Designing a minibinder against ThiS

Our target is ThiS from Arthrobacter, a small sulfur-carrier protein of thiamine biosynthesis. The site we are looking at is a largely hydrophobic surface where helices meet a strand, with loops and charged residues around the edge.

Here is the target sequence: MLLPDVLAPAAGGTRELSVPGTAGLTVGSLLDGLGEKFPVLERRIRDETGTVRRFVNIYVDGEDIRGLDRQHSAVGPGSEVMILQSIAGG

And here is the starting binder, 67 residues long: SSREYFRELIEKGRDAIKNRESPDTLLNLAIQLFAFIKFSGDEEEKEEAEKALEEIVKLIEEKEKQQ

The two are predicted to dock like this:
Amino acid sequence: MLLPDVLAPAAGGTRELSVPGTAGLTVGSLLDGLGEKFPVLERRIRDETGTVRRFVNIYVDGEDIRGLDRQHSAVGPGSEVMILQSIAGG
Amino acid sequence: SSREYFRELIEKGRDAIKNRESPDTLLNLAIQLFAFIKFSGDEEEKEEAEKALEEIVKLIEEKEKQQ
């Protein structure tokens, strides 16, 4: 198991250790799994084509995934995934 | 720490359910719970998170049907 990262919002996780069994989870695969079990939740985040809605912002450890690898952005143990809906550009 | 994060997440989820917070707030907590479940190695924490997640989802569905 990777070390939990209590510094995710401010410092980012700089010392992640891969844990077998997390199988390369990404934002996209996380949302895929979520949508299989709870379609209503996925629909609030992605449209029917699988694209994240324009006014939805997704952050991994405080970093906007648009500045990372978008839905291919890695999600590891201890990663904080935050989803915010923006009205005025947040 | 993972345990501190988990406890805060669970308490936030329970408070959001109790206060019947917006679907957007509930969604954010549900995603975090789901991600936690994927990575947790503690079966008791996973079970508790799953219960909270299911309750949050039910509330989201209820609010969307009533709205």

Every structure and binding effect you will see is a model prediction, and none is an experimental finding.

The binder faces the target with its second and third helices. The second runs from the target's Arg44 and Gln85, past Ile83 and Val81, to Leu30 and the loops around Leu25 and Gly76. The third lies over the target's Phe38, Val40 and Leu41. We compare each design with the parent sequence, meaning the best one so far, and each edit names a binder position.

So, the V57L/E61F variant versus the parent sequence: the variant is predicted to bind far more weakly. In the parent's third helix, Val57 rests on the target's Phe38 and Leu41, and Glu61 on its Val40. The variant has no reliable pose, so we have no new contacts to read. Both replacements are bulkier and may crowd the interface, but we cannot divide the blame between them.

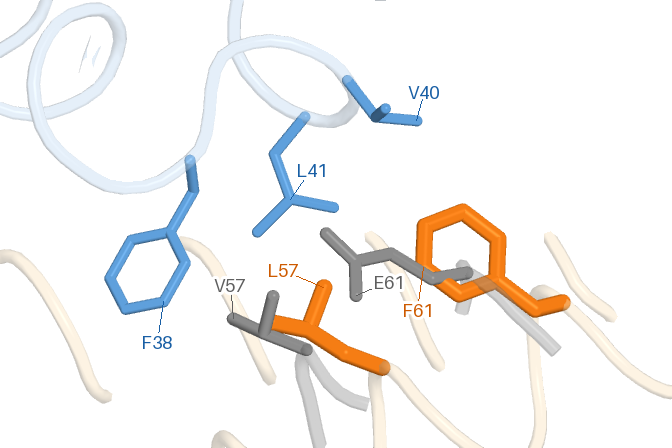
V57L/E61F beside the target's Phe38, Val40 and Leu41, with old side chains in gray, new ones in orange and target residues in blue. Throughout, dashed lines are the polar contacts of just the one model drawn; only those that persist from model to model count as bonds in the text.

Consider N28M/F34L, in the second helix, which worsens predicted binding. The binder's Asn28 hydrogen-bonds to the backbone of the target's Ile83 and lies against that residue. Methionine cannot donate such a bond and leans on the target's Met82 instead. At binder position 34, leucine keeps the target's Leu30 and Leu34 but gives up Gly33, and the binder's Ile31 also loses the target's Ile45. Either edit could be responsible.

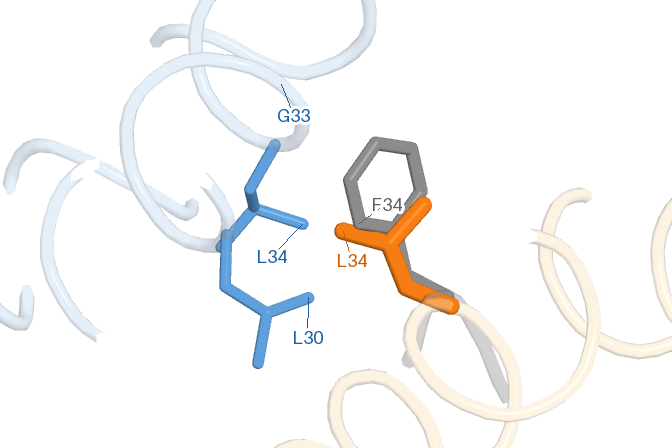
F34L with the target's Leu30, Gly33 and Leu34.

For binding to the target, L27W is predicted to be harmful. The binder's Leu27 sits against the target's Leu41, Arg44 and Ile45. Tryptophan keeps these and reaches Val40 too, while the binder's Asp24 loses its hydrogen bond to the target's Gln85. Perhaps the large ring disturbs the fit nearby. Notice that touching more of the target need not help.

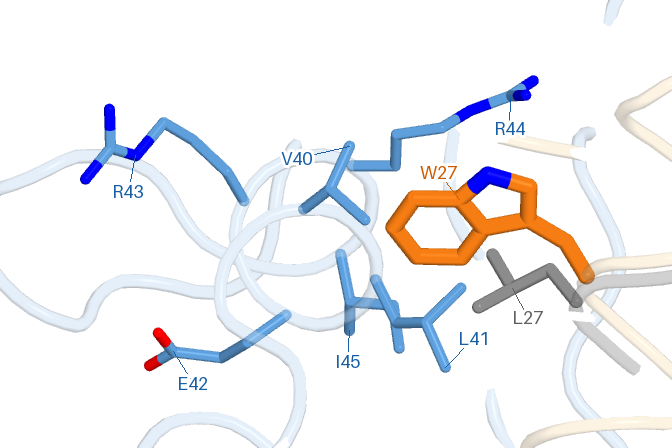
L27W among target residues including Val40, Leu41, Arg44 and Ile45.

Versus the parent sequence, the L27R/E64Q variant is predicted to be by far the weaker binder. The model cannot place it with confidence. The edits put a positive charge where the binder's Leu27 meets a greasy patch beside the target's Arg44, and remove the charge with which the binder's Glu64 pairs with that arginine. Repulsion and the cost of burying a charge are plausible causes, though neither edit is tested alone.

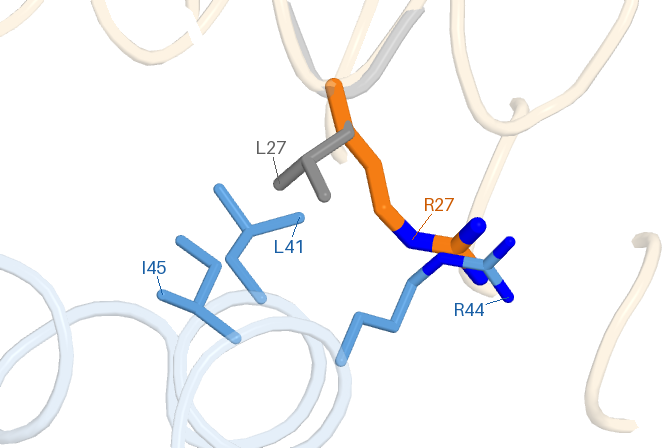
L27R, laid onto the parent's pose, with the target's Leu41, Arg44 and Ile45.

When S2I is introduced, the modelled complex is about as tight as before. Ser2, in the binder's first helix, has no lasting contact with the target, and isoleucine only grazes the target's Pro77 and Gly78. Elsewhere, the binder's Gln32 gains contact with the target's Glu80 and Val81, including a backbone hydrogen bond to the latter, while its Ile31 loses the target's Ile45. These shifts bring no net gain, and we still have our starting sequence.

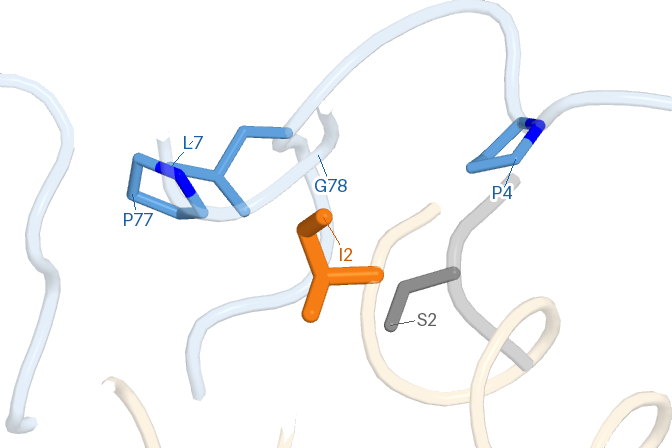
S2I near the target's Pro4, Leu7, Pro77 and Gly78.

Now the I31V variant versus the parent sequence: the variant is predicted to bind tighter. In the middle of the second helix, Ile31 touches the target's Leu34, Ile45, Val81 and Ile83. Valine, a methylene shorter, keeps only Val81 and Ile83. Those contacts alone do not explain the gain, though a smaller hydrophobic side chain may let the helix settle more comfortably. We carry I31V forward.

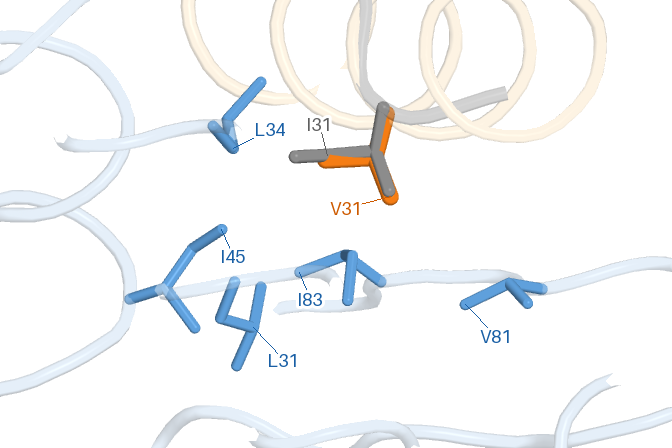
I31V with the target's Leu31, Leu34, Ile45, Val81 and Ile83.

Consider Q32R, which tends to leave predicted binding alone. The binder's Gln32 only brushes the target's Val81 and Met82, whereas arginine forms a salt bridge with the target's Glu80. Why no reward? Possibly the ion pair barely repays the cost of shedding water and restraining a long side chain. We keep the parent.

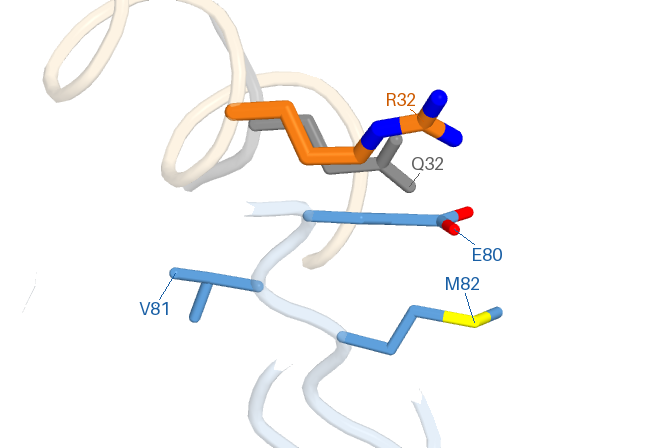
Q32R beside the target's Glu80, Val81 and Met82.

For binding to the target, Q32N/L53I is predicted to be beneficial. Where glutamine made glancing contact, the binder's Asn32 lies against the target's Val81 and hydrogen-bonds to its backbone. A short amide is well suited to meeting the edge of a strand. In the third helix, Ile53 stays on the target's Phe38, as leucine did, and the binder's Phe34 now reaches that ring too. The credit belongs to the pair, and both edits join I31V in the parent sequence.

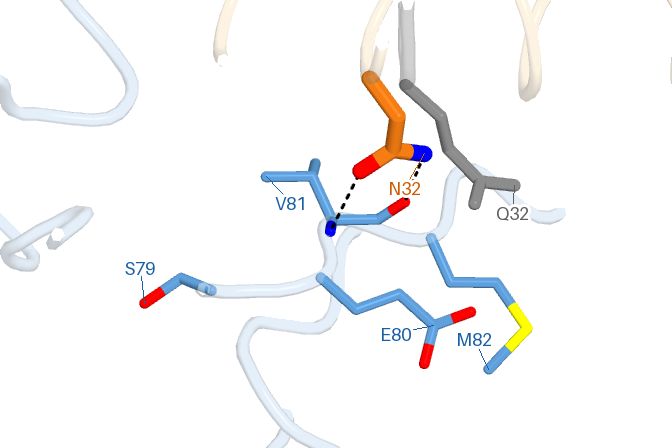
Q32N beside the target's Ser79, Glu80, Val81 and Met82.

Versus this new parent sequence, the E64D variant is probably an equally good binder in the model. Near the end of the binder's third helix, aspartate makes the same salt bridge to the target's Arg44 that glutamate does. The flexible arginine can presumably accommodate either length. Glutamate stays.

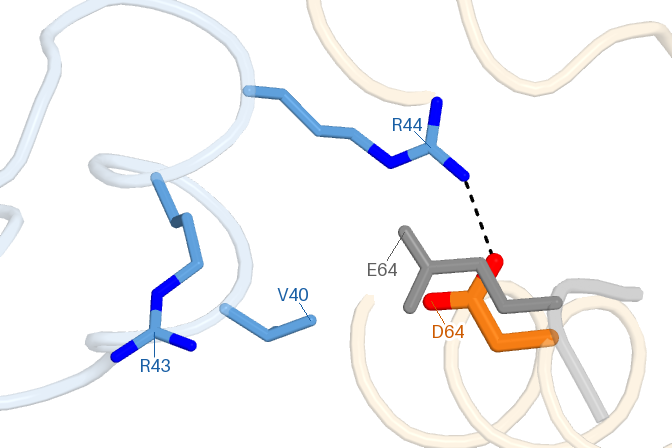
E64D with the target's Val40, Arg43 and Arg44.

When E50T is introduced, the predicted strength of the complex is essentially no different. Glu50, in the binder's third helix, forms a salt bridge with the target's Lys37, and threonine makes no consistent contact at all. That ion pair therefore seems to contribute little, as is common for charges that water can reach. The parent is unchanged.

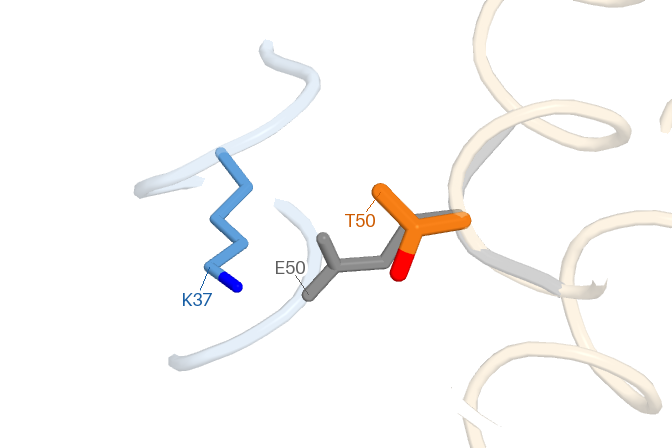
E50T and the target's Lys37.

So, the D24F variant versus the parent sequence: they are predicted to bind about the same. Early in the second helix, Asp24 pairs with the target's Arg44 and hydrogen-bonds to its Gln85. Phenylalanine gives up both interactions and lies against the target's Leu84 and Gln85. The new packing may offset the lost polar contacts, or neither may matter much. We keep aspartate.

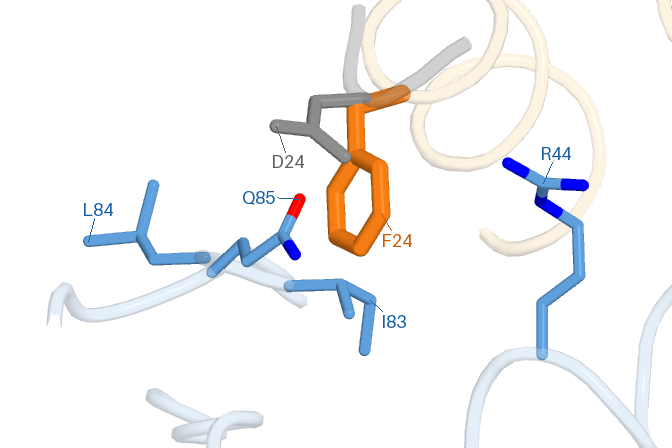
D24F with the target's Arg44, Ile83, Leu84 and Gln85.

Consider P23I, which improves predicted binding. At the start of the binder's second helix, proline hardly reaches the target's Arg44, while isoleucine rests against it. Remember that arginine has a hydrocarbon stem as well as a charged tip, so a hydrophobic neighbor can suit it. That added packing is the likely source of the gain, and P23I enters the parent sequence.

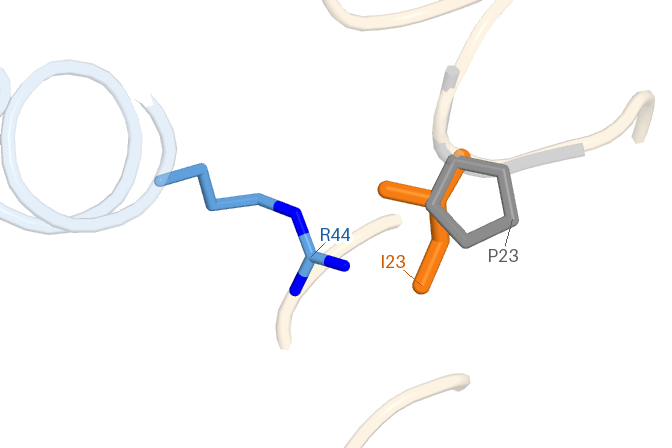
P23I beside the target's Arg44.

For binding to the target, N28T is predicted to be harmful. Threonine preserves the hydrogen bond from binder position 28 to the backbone of the target's Ile83, but loses asparagine's packing against that residue. Elsewhere, the binder's Asp24 and Val31 gain packing on the target's Gln85 and Ile83, respectively, and its Val57 loses the target's Val40. The hydrogen bond alone appears insufficient, and asparagine's shape probably matters too.

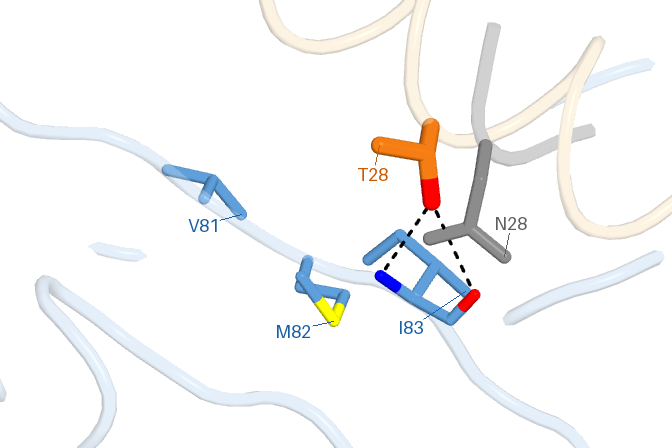
N28T with the target's Val81, Met82 and Ile83.

Versus the parent sequence, the V57F variant is predicted to be much the weaker binder. The binder's Val57 now nestles among the target's Phe38, Val40 and Leu41. Phenylalanine keeps Val40 and Leu41 but loses Phe38, which suggests the ring is too large for this spot. That fits the earlier result with leucine here, although that design carried another edit.

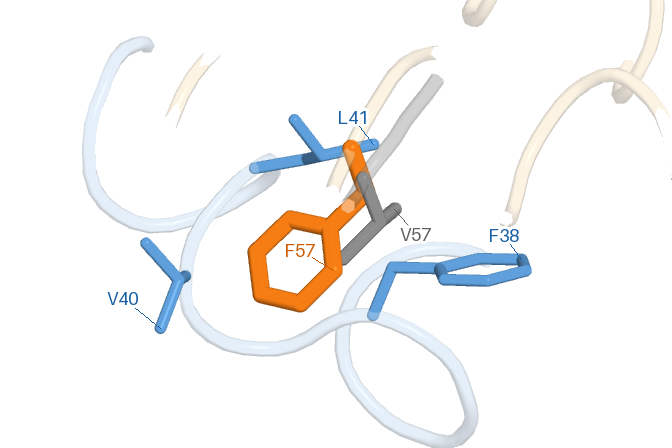
V57F with the target's Phe38, Val40 and Leu41.

When F39Q is introduced, the modelled complex is about equally tight. At the far end of the second helix, Phe39 covers the target's Leu25, Val75, Gly76 and Pro77. Glutamine keeps Leu25 and Gly76, and hydrogen-bonds to the backbone of the latter. These loops offer both greasy surface and polar backbone, which may be why either side chain will do. Phenylalanine remains in the parent.

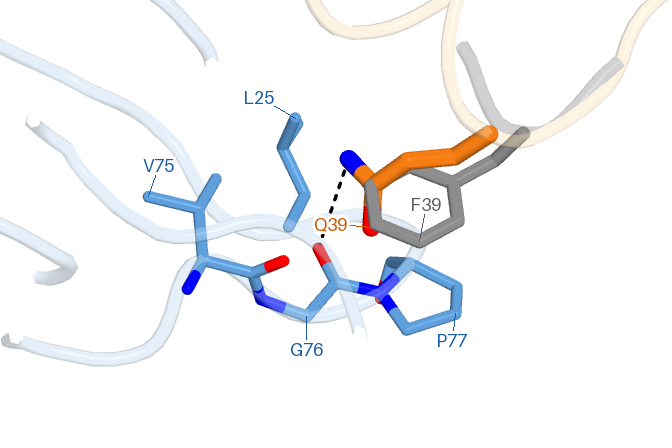
F39Q with the target's Leu25, Val75, Gly76 and Pro77.

Next, the F39Q/K51R variant versus the parent sequence: predicted binding is about the same. The binder's Gln39 again keeps only part of phenylalanine's footprint, lying on the target's Leu25 and this time hydrogen-bonding to the backbone of Val75. At position 51 in the third helix, neither lysine nor arginine holds a contact with the target, so there is little for that edit to change. Neither edit is kept.

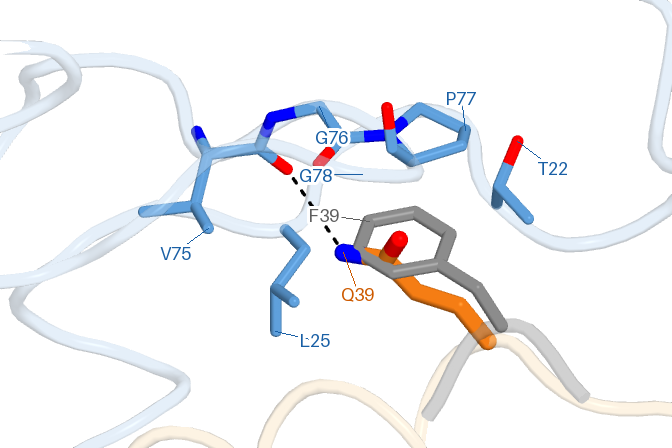
F39Q among target residues including Leu25, Val75, Gly76 and Pro77.

Consider F34H/I60D, which greatly worsens predicted binding. The binder's Phe34 spans the target's Leu30, Gly33, Leu34 and Phe38. Histidine loses Phe38, keeps the rest and hydrogen-bonds to the backbone of the target's Leu34. In the third helix, Ile60 just skims the target's Val40, Leu41 and Arg44, whereas aspartate forms a salt bridge with Arg44. The binder's Val57 also loses the target's Val40. The new polar bonds probably fail to repay putting polar groups against a greasy surface, but we cannot say which edit costs more.

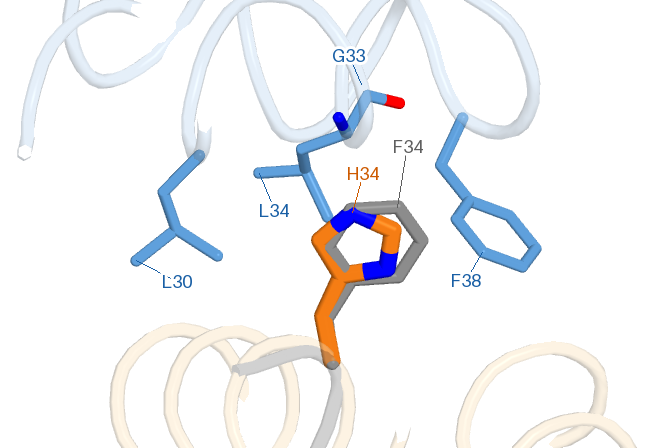
F34H with the target's Leu30, Gly33, Leu34 and Phe38.

For binding to the target, N28M/E64N is predicted to be harmful. Methionine again trades the binder's hydrogen bond and packing at the target's Ile83 for contact with Met82, although the binder's Val31 picks up Ile83. At binder position 64, the salt bridge to the target's Arg44 becomes a neutral hydrogen bond. Both changes could contribute, but every design that replaces Asn28 has fared worse, which makes that edit a reasonable suspect.

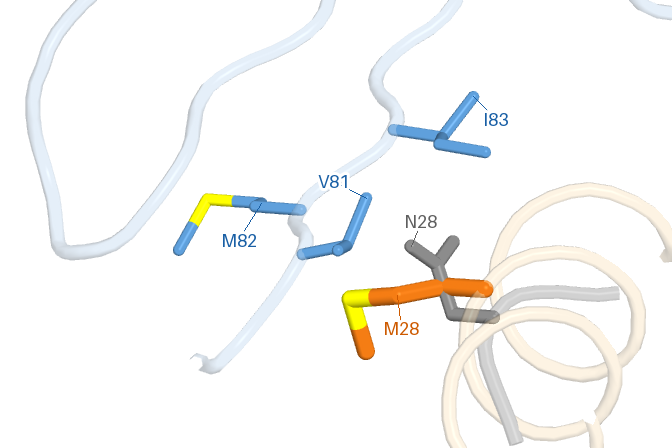
N28M with the target's Val81, Met82 and Ile83.

That leaves P23I/I31V/Q32N/L53I as the best design overall. It is predicted to bind far better than the starting sequence, and the model is confident of its interface.

Here is its sequence: SSREYFRELIEKGRDAIKNRESIDTLLNLAVNLFAFIKFSGDEEEKEEAEKAIEEIVKLIEEKEKQQ

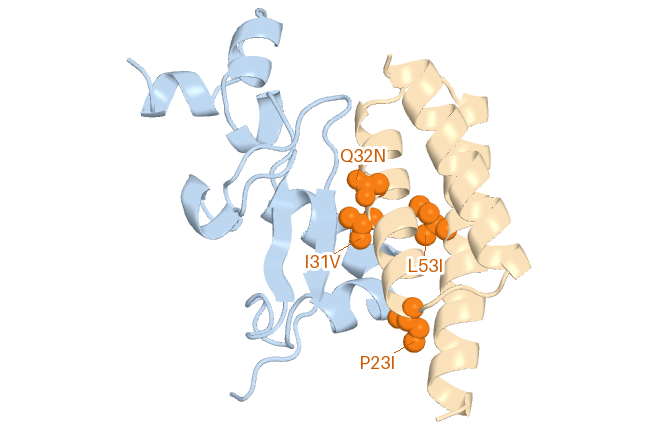
The final complex, with the target in pale blue, the binder in pale orange and the side chains that differ from the start as orange spheres.

What does this target want from a binder? The predictions favor a hydrophobic center made of modestly sized side chains: Leu27 against the target's Leu41, Ile45 and Ile83, Val31 against its Val81, and Val57 among its Phe38, Val40 and Leu41. The binder's Phe34 and Ile53 also meet the target's Phe38, although neither position was edited alone. Along the target's strand, the predictions favor short amides that both pack and bond to the backbone, with Asn28 at Ile83 and Asn32 at Val81. The support for Asn32 is shared with Ile53. Beside the target's Arg44, they favor isoleucine at binder position 23, and either acid serves at 64.

Binder positions 2, 24, 39, 50 and 51 tolerate the replacements tried, and an added salt bridge from position 32 earns nothing. What the predictions tell us to avoid is a large ring at binder position 27 or 57, the replacement of Asn28 and, more tentatively, polar or charged groups at 27, 34 or 60, where the binder faces the target's hydrophobic surface.